The starting design is a 74-residue minibinder whose three helices lie against the Stage 0 sporulation protein A homolog from Lachnospiraceae. All structures and binding effects here are computed, not measured.

Target: MTVLVIGICDSDTAVRVMLADFIKRYKSETGLAVQVLAYDNGEKLLQHYSFEMDLIFLEISFAKMSGIEIAKGIRKVDNKVGIVFLTTLLNHVLEAYEVRADNYLIKPLKYSRFLKEVEEARARKGQNRFFIEANANGIYKIYTQSIRFIETQEHNTRIHTESDSIVSYKRMKDHEAVLYEPYFVRCHAGYIVNLLFFEKQEANHMILMSNGPASGEIIPVSRHRRAAVLERIRQLFP

Starting binder: DAVEELKKNYLKDLKEYQKFLKGQEDTEEVISLKEQTRIFIEKLENGELKINRLGGVSILLYQLESFAKRAAKQ

The predicted pose of the binder on its target:
Amino acid sequence: MTVLVIGICDSDTAVRVMLADFIKRYKSETGLAVQVLAYDNGEKLLQHYSFEMDLIFLEISFAKMSGIEIAKGIRKVDNKVGIVFLTTLLNHVLEAYEVRADNYLIKPLKYSRFLKEVEEARARKGQNRFFIEANANGIYKIYTQSIRFIETQEHNTRIHTESDSIVSYKRMKDHEAVLYEPYFVRCHAGYIVNLLFFEKQEANHMILMSNGPASGEIIPVSRHRRAAVLERIRQLFP
Amino acid sequence: DAVEELKKNYLKDLKEYQKFLKGQEDTEEVISLKEQTRIFIEKLENGELKINRLGGVSILLYQLESFAKRAAKQ
Repeated sequence: MTVLVIGICDSDTAVRVMLADFIKRYKSETGLAVQVLAYDNGEKLLQHYSFEMDLIFLEISFAKMSGIEIAKGIRKVDNKVGIVFLTTLLNHVLEAYEVRADNYLIKPLKYSRFLKEVEEARARKGQNRFFIEANANGIYKIYTQSIRFIETQEHNTRIHTESDSIVSYKRMKDHEAVLYEPYFVRCHAGYIVNLLFFEKQEANHMILMSNGPASGEIIPVSRHRRAAVLERIRQLFP
Repeated sequence: DAVEELKKNYLKDLKEYQKFLKGQEDTEEVISLKEQTRIFIEKLENGELKINRLGGVSILLYQLESFAKRAAKQ
């Protein structure tokens, strides 16, 4: 059982205390492990930012930084961490939607609503493994289930996720070793594919499901790997 | 290694933004950006940021880029 990590960013001490008490109650009632990371302003959240956070309760109104702008920054490095805005303000709901916030909640927060948010974050955490990828352009929290495929790119590789493509300095063999889930298959010397996105197999390639409005990718399958790839598909989708 | 290369690139970019910010009017936003930039430069130079903490630098750089684009429109 992994520890759920909850961030709290709110300048109001009473709110931080209330949320800490809600978490203490949740731990007592469920016996589940929770770690709390609490900050009284956006600058401290930024200074101590942790990829381990699974859910962030975030106020919008701070003296120097908007919670909306903080959330936009977070989405540049992590597209899936739970963000719940908890605020008295009514006028930022569309912006919250645009940053893919999980919810926009008006203070005061009741325990029953808090519990719903925590249980949803725990369910997401139980489904997703992640790793941290760094390159010359940045640092990214990559969830293994979000990887559609990986391809060679000169002497590097490129990780294609549902939302981004990210250069990796790892080689294909290194990715293969780390991506041990049964739905990853090295289908070609230059490709690893996530079969959760599989659409159909043709003679020398496979086609992945659409990615939002974009048509699915066409991924080559090596002749000598075809039988193994087809067997894996059969095992996953009987 | 990719992490040390990234730290060097982050430090370079932060120092360029630090120079840029010195030319800006000291609004609340600019004051906050200056302070955060100073803090992260110090932490990077002192080797105080582990890989798990580098996300904060990336977030700050996004905010600096956003500010610079807005300032350029004026």

Helix 1 lies along target residues Ala136 to Ile139 and reaches Tyr169. Helix 2 faces the target's Glu43 and Gln47. Helix 3 sets Ile59 into a largely hydrophobic target patch of Leu46, Tyr49, Gly73, Ile74 and Val77. Each candidate is made from the best design so far, the incumbent, and compared with it.

The first candidate has aspartate in place of Glu28, asparagine in place of Phe40, tryptophan in place of Arg53 and leucine in place of Ile59. The originals respectively graze the target's Lys64, rest on Gln47, hydrogen-bond to the His48 backbone and fill the hydrophobic patch. With these swaps, the target is predicted to find the binder a far looser partner. No reliable pose emerges, and no single swap can be blamed.

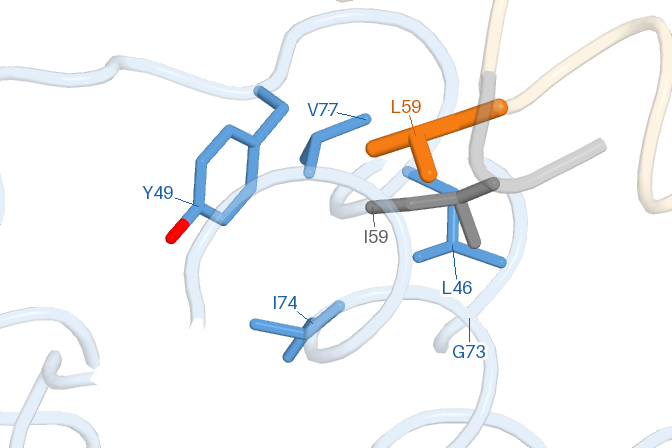
Leucine (new, orange) in place of Ile59 (old, gray), with target Leu46, Tyr49, Ile74 and Val77 (blue). Throughout, dashed lines are the polar contacts of just the one model drawn; the text goes by what most predictions agree on, which may be fewer bonds.

Consider tyrosine in place of Phe40, which rests on target Gln47. Taken alone, this variant is expected to bind less tightly than the incumbent. Its placement is uncertain, but the added hydroxyl may be costly to bury without a partner.

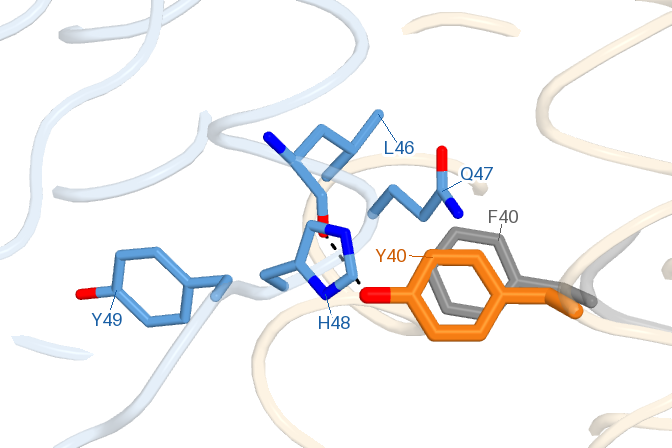
Tyrosine in place of Phe40, with target Leu46 through Tyr49.

Next comes tryptophan in place of Arg53, which bonds to the backbone of target His48. The modelled association is disfavored relative to the incumbent. The binder adopts a different pose, with the tryptophan against target Val93, Ala96, Tyr97, Ala101, Asn103 and Tyr104 and bonded to the Ala101 backbone. The large ring may fit poorly at the original site.

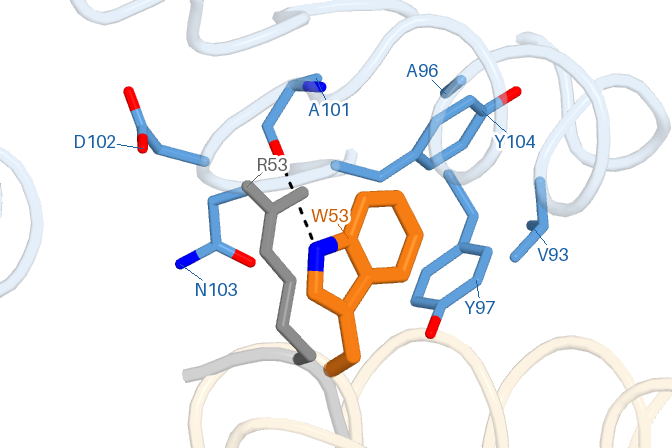
Tryptophan in place of Arg53, the old binder overlaid on the new pose, with target Val93, Tyr97, Ala101 and Tyr104.

Now take tyrosine in place of Glu5, isoleucine in place of Tyr10, glutamate in place of Ser32 and leucine in place of Gln63. On the target, the originals respectively bond to Tyr169, cover Gly138, bond to Glu43 while touching Lys64, and skim the surface around Glu69. The variant shows greatly reduced predicted binding, without a dependable pose. Repulsion between the new glutamate and target Glu43 is one possible contributor.

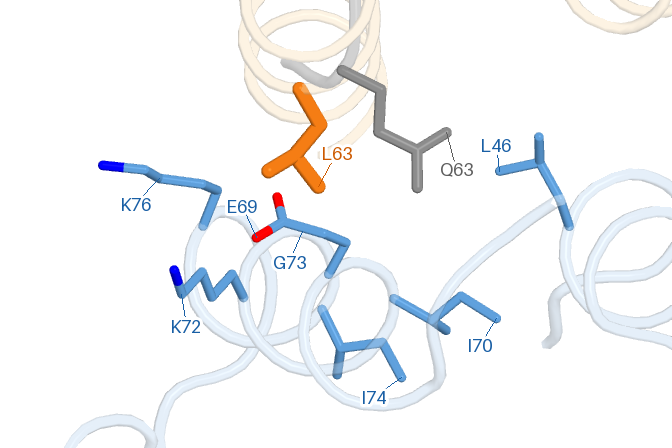
Leucine in place of Gln63, overlaid on the earlier pose, with target Leu46, Glu69 and Ile70.

Another candidate has phenylalanine in place of Ala2, glutamine in place of Asn9, aspartate in place of Gln36 and alanine in place of Leu54. The old target partners are, in order, Tyr169, the Ala136 backbone, Glu43 with Gln47, and Ile139. The target is expected to find this a much looser partner. No clear pose forms; an acid beside target Glu43 and less packing against Ile139 could both matter.

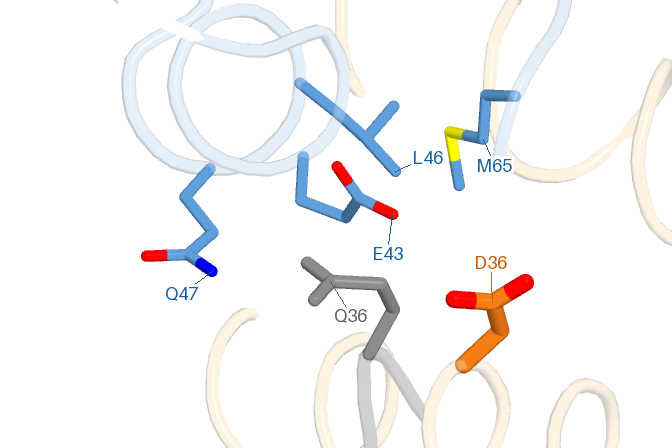
Aspartate in place of Gln36, overlaid on the earlier pose, with target Glu43 and Gln47.

Glutamine in place of Leu60 changes a helix 3 residue with no lasting target contact. This variant is predicted to bind far less tightly than the incumbent, and it cannot be placed reliably. Contacts do not explain this, though the leucine might support the binder's own fold.

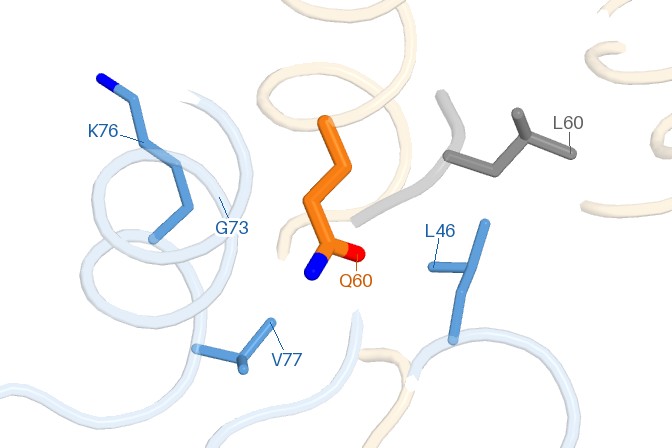
Glutamine in place of Leu60, overlaid on the earlier pose, with target Leu46, Lys76 and Val77.

Glutamine in place of Arg53 again alters the residue bonded to the target's His48 backbone. The computed association is strongly favored over the incumbent, and the swap is kept. Gln53 bonds to the backbone of target Gln47 instead, while binder Ile51 gains target Ile139 and binder Ile59 loses target Val77. A shorter, neutral side chain may fit this edge better than arginine or tryptophan.

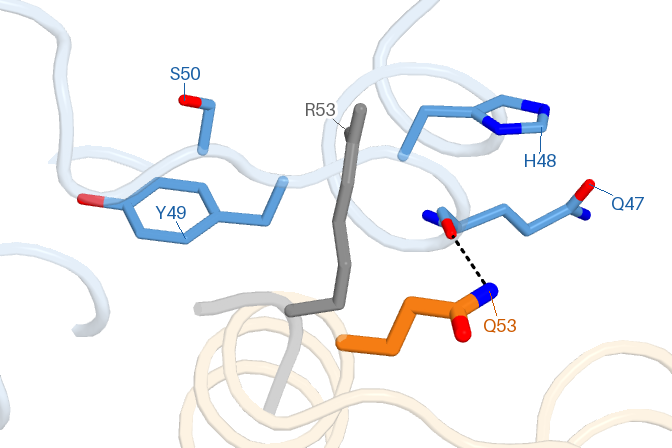
Glutamine in place of Arg53, with target Gln47 through Ser50.

Asparagine in place of Gln36 shortens a helix 2 side chain that leans on target Glu43 and bonds to Gln47. The variant shows reduced predicted binding. Asn36 keeps both contacts and adds a bond to the target's Glu43 backbone, but binder Glu5 and Asn9 lose their bonds to target Tyr169 and Ala136. Drawing helix 2 closer may ease helix 1 away.

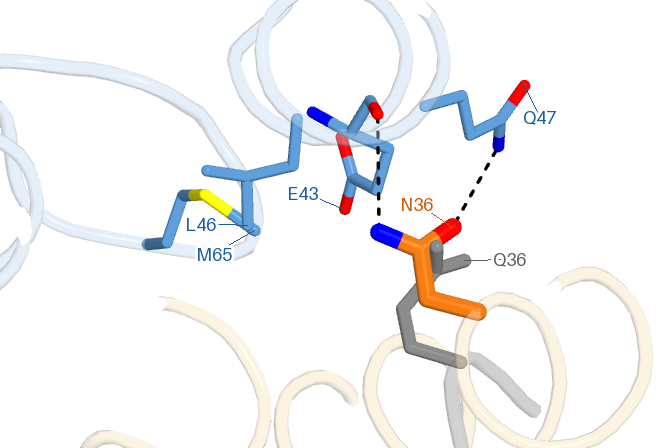
Asparagine in place of Gln36, with target Glu43, Leu46, Gln47 and Met65.

Now pair asparagine in place of Gln36 with alanine in place of Gly55, a helix 3 residue that only brushes target Tyr49, Phe51, Val77 and Ile139. The target is predicted to find this a tighter partner, and both swaps are kept. Ala55 nestles against target Tyr49 and Phe51. Asn36 bonds as it did alone and helix 1 retains its bonds, though binder Gln53 loses its own. Since asparagine alone does worse, the alanine makes the difference, probably by filling a small gap and steadying the helix.

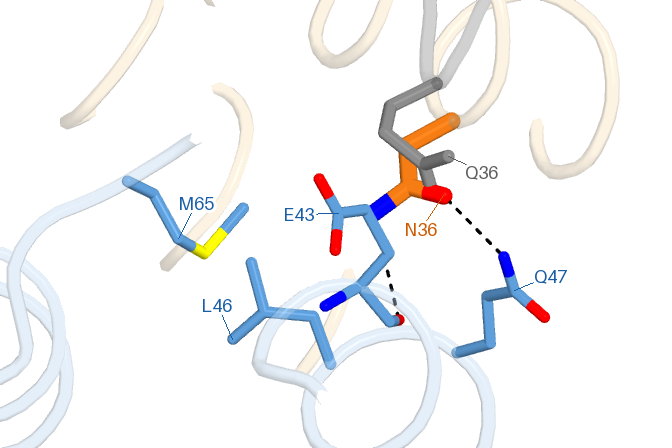
Asparagine in place of Gln36, with target Glu43, Leu46, Gln47 and Met65.

The next candidate has isoleucine in place of Leu6, arginine in place of Asn36, phenylalanine in place of Leu54 and phenylalanine in place of Tyr62. Both leucines touch target Ile139, the asparagine bonds to Glu43 and Gln47, and the tyrosine covers Lys72, Gly73 and Lys76. This variant is expected to bind far less tightly than the incumbent. The phenylalanines preserve the old contacts, but Ile6 shifts to target Ala134 and Asn135, Arg36 lacks the backbone bond, and binder Ser32 stops packing against target Glu43 and Lys64. Helices 1 and 2 may both sit less snugly.

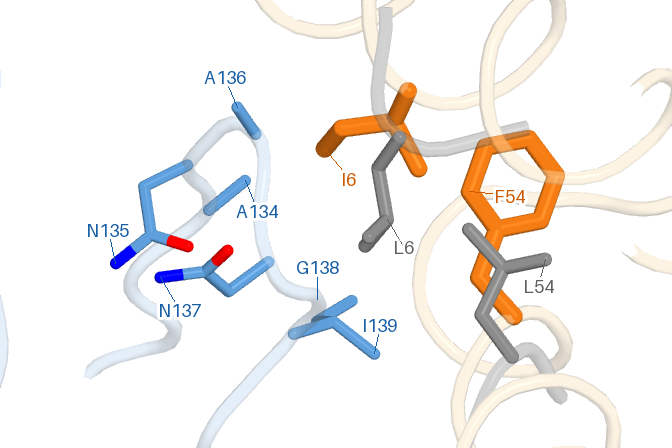
Isoleucine in place of Leu6 and phenylalanine in place of Leu54, with target Ala134 through Ile139.

Serine in place of Asp1 alters the binder's tip, which makes no persistent contact. The modelled association is disfavored relative to the incumbent. Serine does not engage the target either, so the contacts offer no explanation.

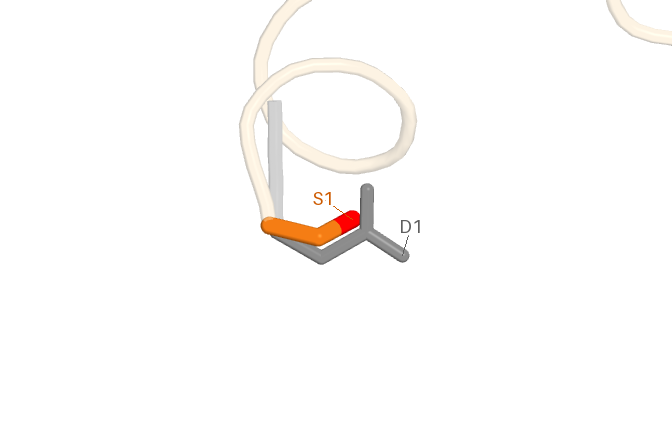
Serine in place of Asp1, with no target residue close enough to draw.

Consider tyrosine in place of Val3, histidine in place of Asn9, threonine in place of Ile39 and histidine in place of Phe40. The valine grazes target Ala134, the asparagine bonds to the Ala136 backbone, and the other two press on Gln47, the phenylalanine also on Leu46. The variant shows sharply reduced predicted binding. Tyr3 and Thr39 hold no contact, His9 touches target Ala136 without the bond, and His40 keeps only target Gln47. Binder Glu5 also releases target Tyr169, so several losses probably add up.

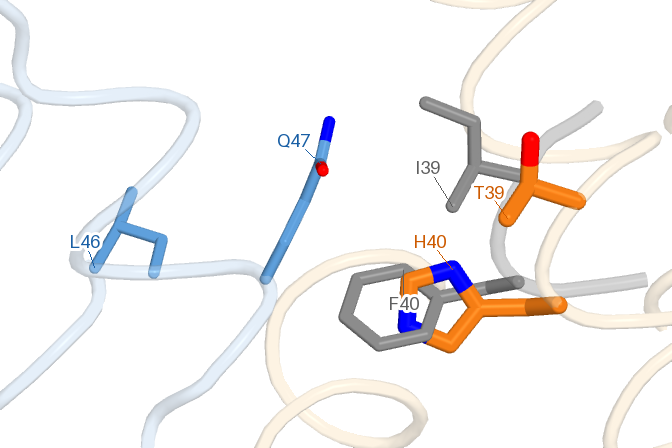
Histidine in place of Phe40 and threonine in place of Ile39, with target Leu46 and Gln47.

Next are lysine in place of Ala2, leucine in place of Tyr10, glutamate in place of Gln53 and phenylalanine in place of Ala55. Ala2 meets target Tyr169 and Ala55 meets target Tyr49 and Phe51, while the other two make only glancing contact. The target is predicted to find this a far looser partner. No trustworthy pose results. Phenylalanine may overfill the space that suits alanine, but its effect is not isolated.

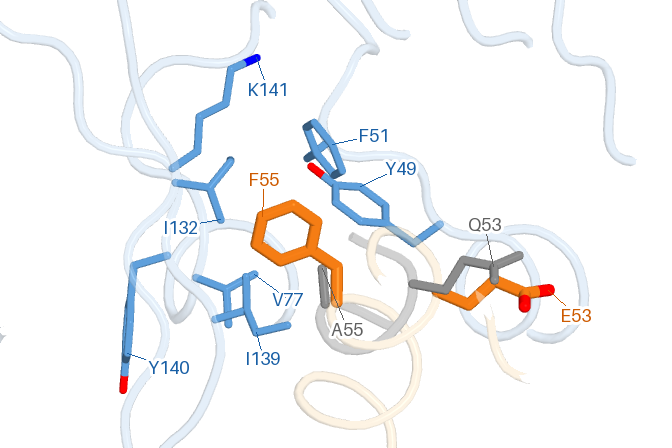
Phenylalanine in place of Ala55 and glutamate in place of Gln53, with target Tyr49, Phe51, Val77 and Ile139.

Now take arginine in place of Lys43, lysine in place of Asn52, glutamate in place of Ser58 and histidine in place of Leu60. Binder Asn52 lies on target Ser50 and Phe51, binder Lys43 skims target Gln47, binder Ser58 skims target Val77 and Ile139, and Leu60 has no regular partner. This variant is expected to bind more tightly than the incumbent, and all four swaps are kept. Arg43 bonds to the target's Gln47 backbone, Lys52 adds target Ile132, Glu58 rests on target Val77, and His60 grazes target Leu46. Binder Gln63 and Ser66 gain bonds to target Glu69, though binder Glu28 and Ile39 lose their packing. Longer side chains may reach more surface, but no one swap earns the credit.

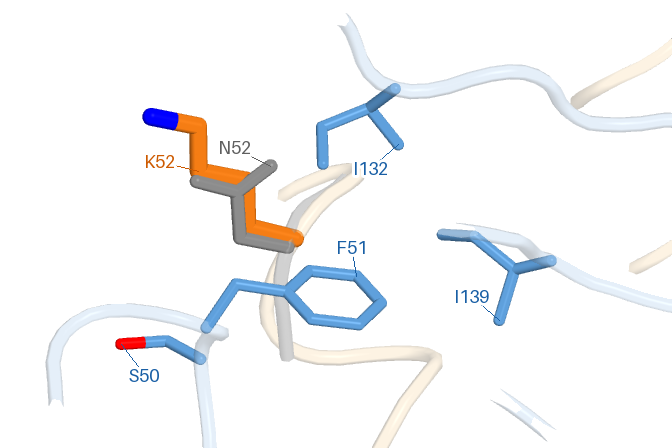
Lysine in place of Asn52, with target Ser50, Phe51, Ile132 and Ile139.

Glutamate in place of Ile51 changes a binder residue that now only brushes target Ile139. The computed association is strongly disfavored relative to the incumbent. The glutamate finds no stable partner, and binder Glu5 loses its bond to target Tyr169. A charge may be unwelcome beside this nonpolar surface, although the contacts hardly account for so large an effect.

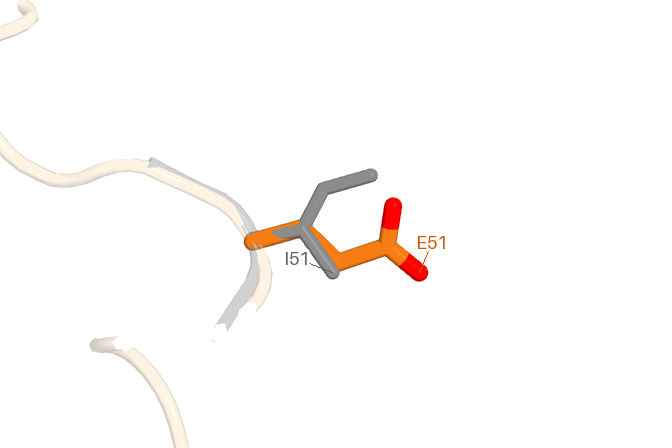
Glutamate in place of Ile51, the old binder overlaid on the new pose, with no target residue close enough to draw.

Tyrosine in place of Leu54 replaces a side chain seated against target Ile139. The variant shows greatly reduced predicted binding, and its pose is unresolved. The rigid ring and its hydroxyl plausibly do not fit where leucine does.

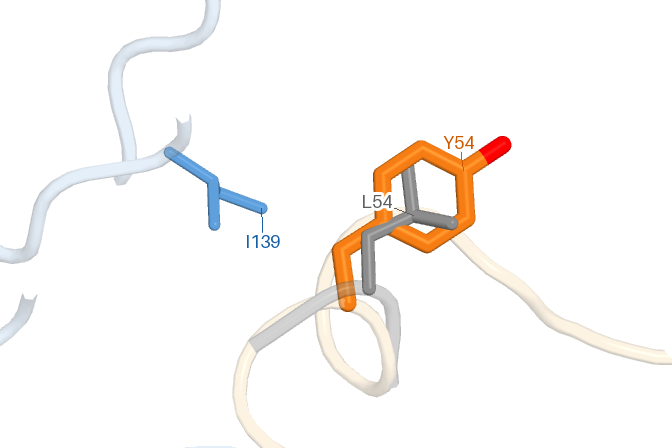
Tyrosine in place of Leu54, overlaid on the earlier pose, with target Ile139.

Another candidate has threonine in place of Lys50, a binder loop residue without steady contact, and lysine in place of Ser66, which bonds to target Glu69. The target is expected to find this a looser partner. Thr50 stays unengaged, and Lys66 scarcely meets target Glu69 despite its opposite charge. Binder Lys52 gains a backbone bond with target Phe51, but helix 1 loses its bonds to target Tyr169 and Ala136, which may outweigh the gains.

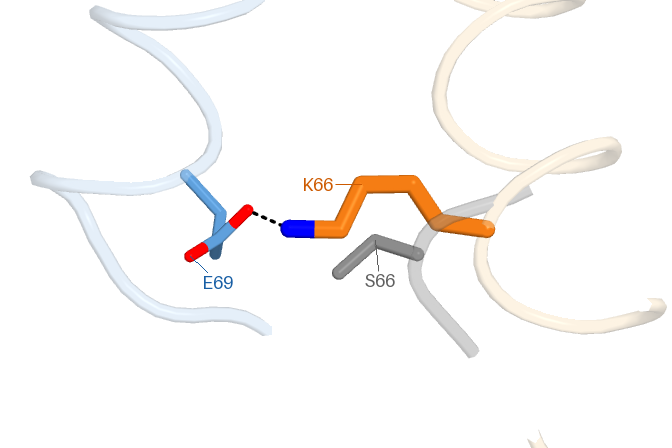
Lysine in place of Ser66, with target Glu69.

Serine in place of Asp1 returns with glutamate in place of Lys8; neither original holds the target. This variant is predicted to bind far less tightly than the incumbent. The new residues make no lasting contact either. The drop exceeds that for serine alone, implicating Glu8 for reasons the contacts do not reveal.

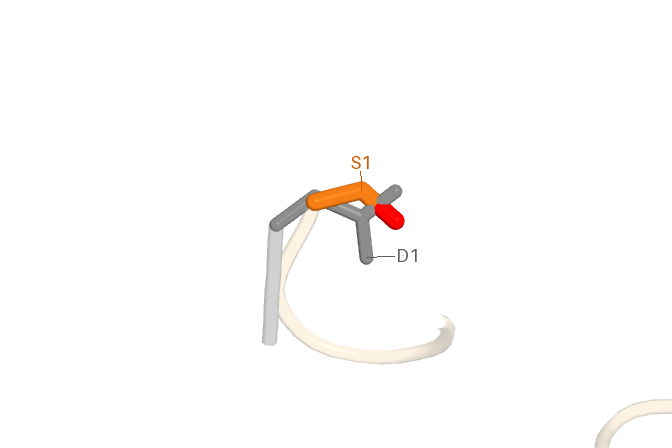
Serine in place of Asp1, with no target residue near enough to show.

The best design overall carries Asn36, Arg43, Lys52, Gln53, Ala55, Glu58 and His60. It is predicted to bind far better than the start, with a confidently modelled interface.

Final binder: DAVEELKKNYLKDLKEYQKFLKGQEDTEEVISLKENTRIFIERLENGELKIKQLAGVEIHLYQLESFAKRAAKQ

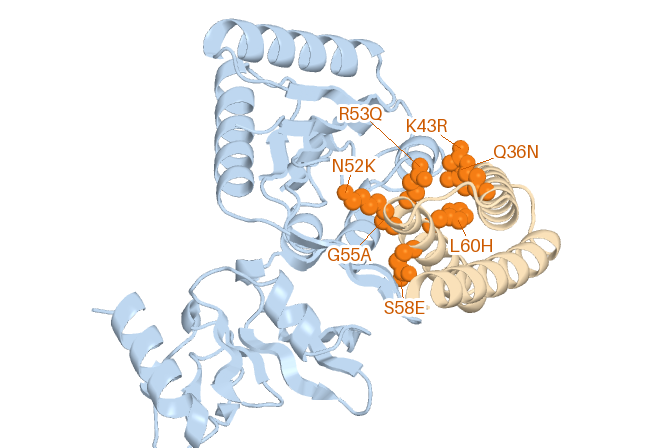
The final complex, target pale blue and binder pale orange, with side chains that differ from the start as orange spheres.

The predictions favor a closely fitted helix 3: Ile59 in the hydrophobic patch, a small alanine at position 55 against target Tyr49 and Phe51, leucine at 54 against target Ile139, and an aromatic ring at 62 over target Gly73. They prefer neutral glutamine at 53 and, as a group, Arg43, Lys52, Glu58 and His60. Around this center they favor hydrogen-bonding side chains: binder Ser32 and Asn36 (given Ala55) toward target Glu43 and Gln47, binder Gln63 and Ser66 toward target Glu69, and binder Glu5 and Asn9 toward target Tyr169 and Ala136.

On the binder, the predictions disfavor tyrosine at 40 or 54, tryptophan at 53, glutamate at 51 and glutamine at 60, as well as local gains that cost helix 1 its bonds. They also favor keeping Asp1 and Lys8, so a residue with no target contact is not necessarily free to change.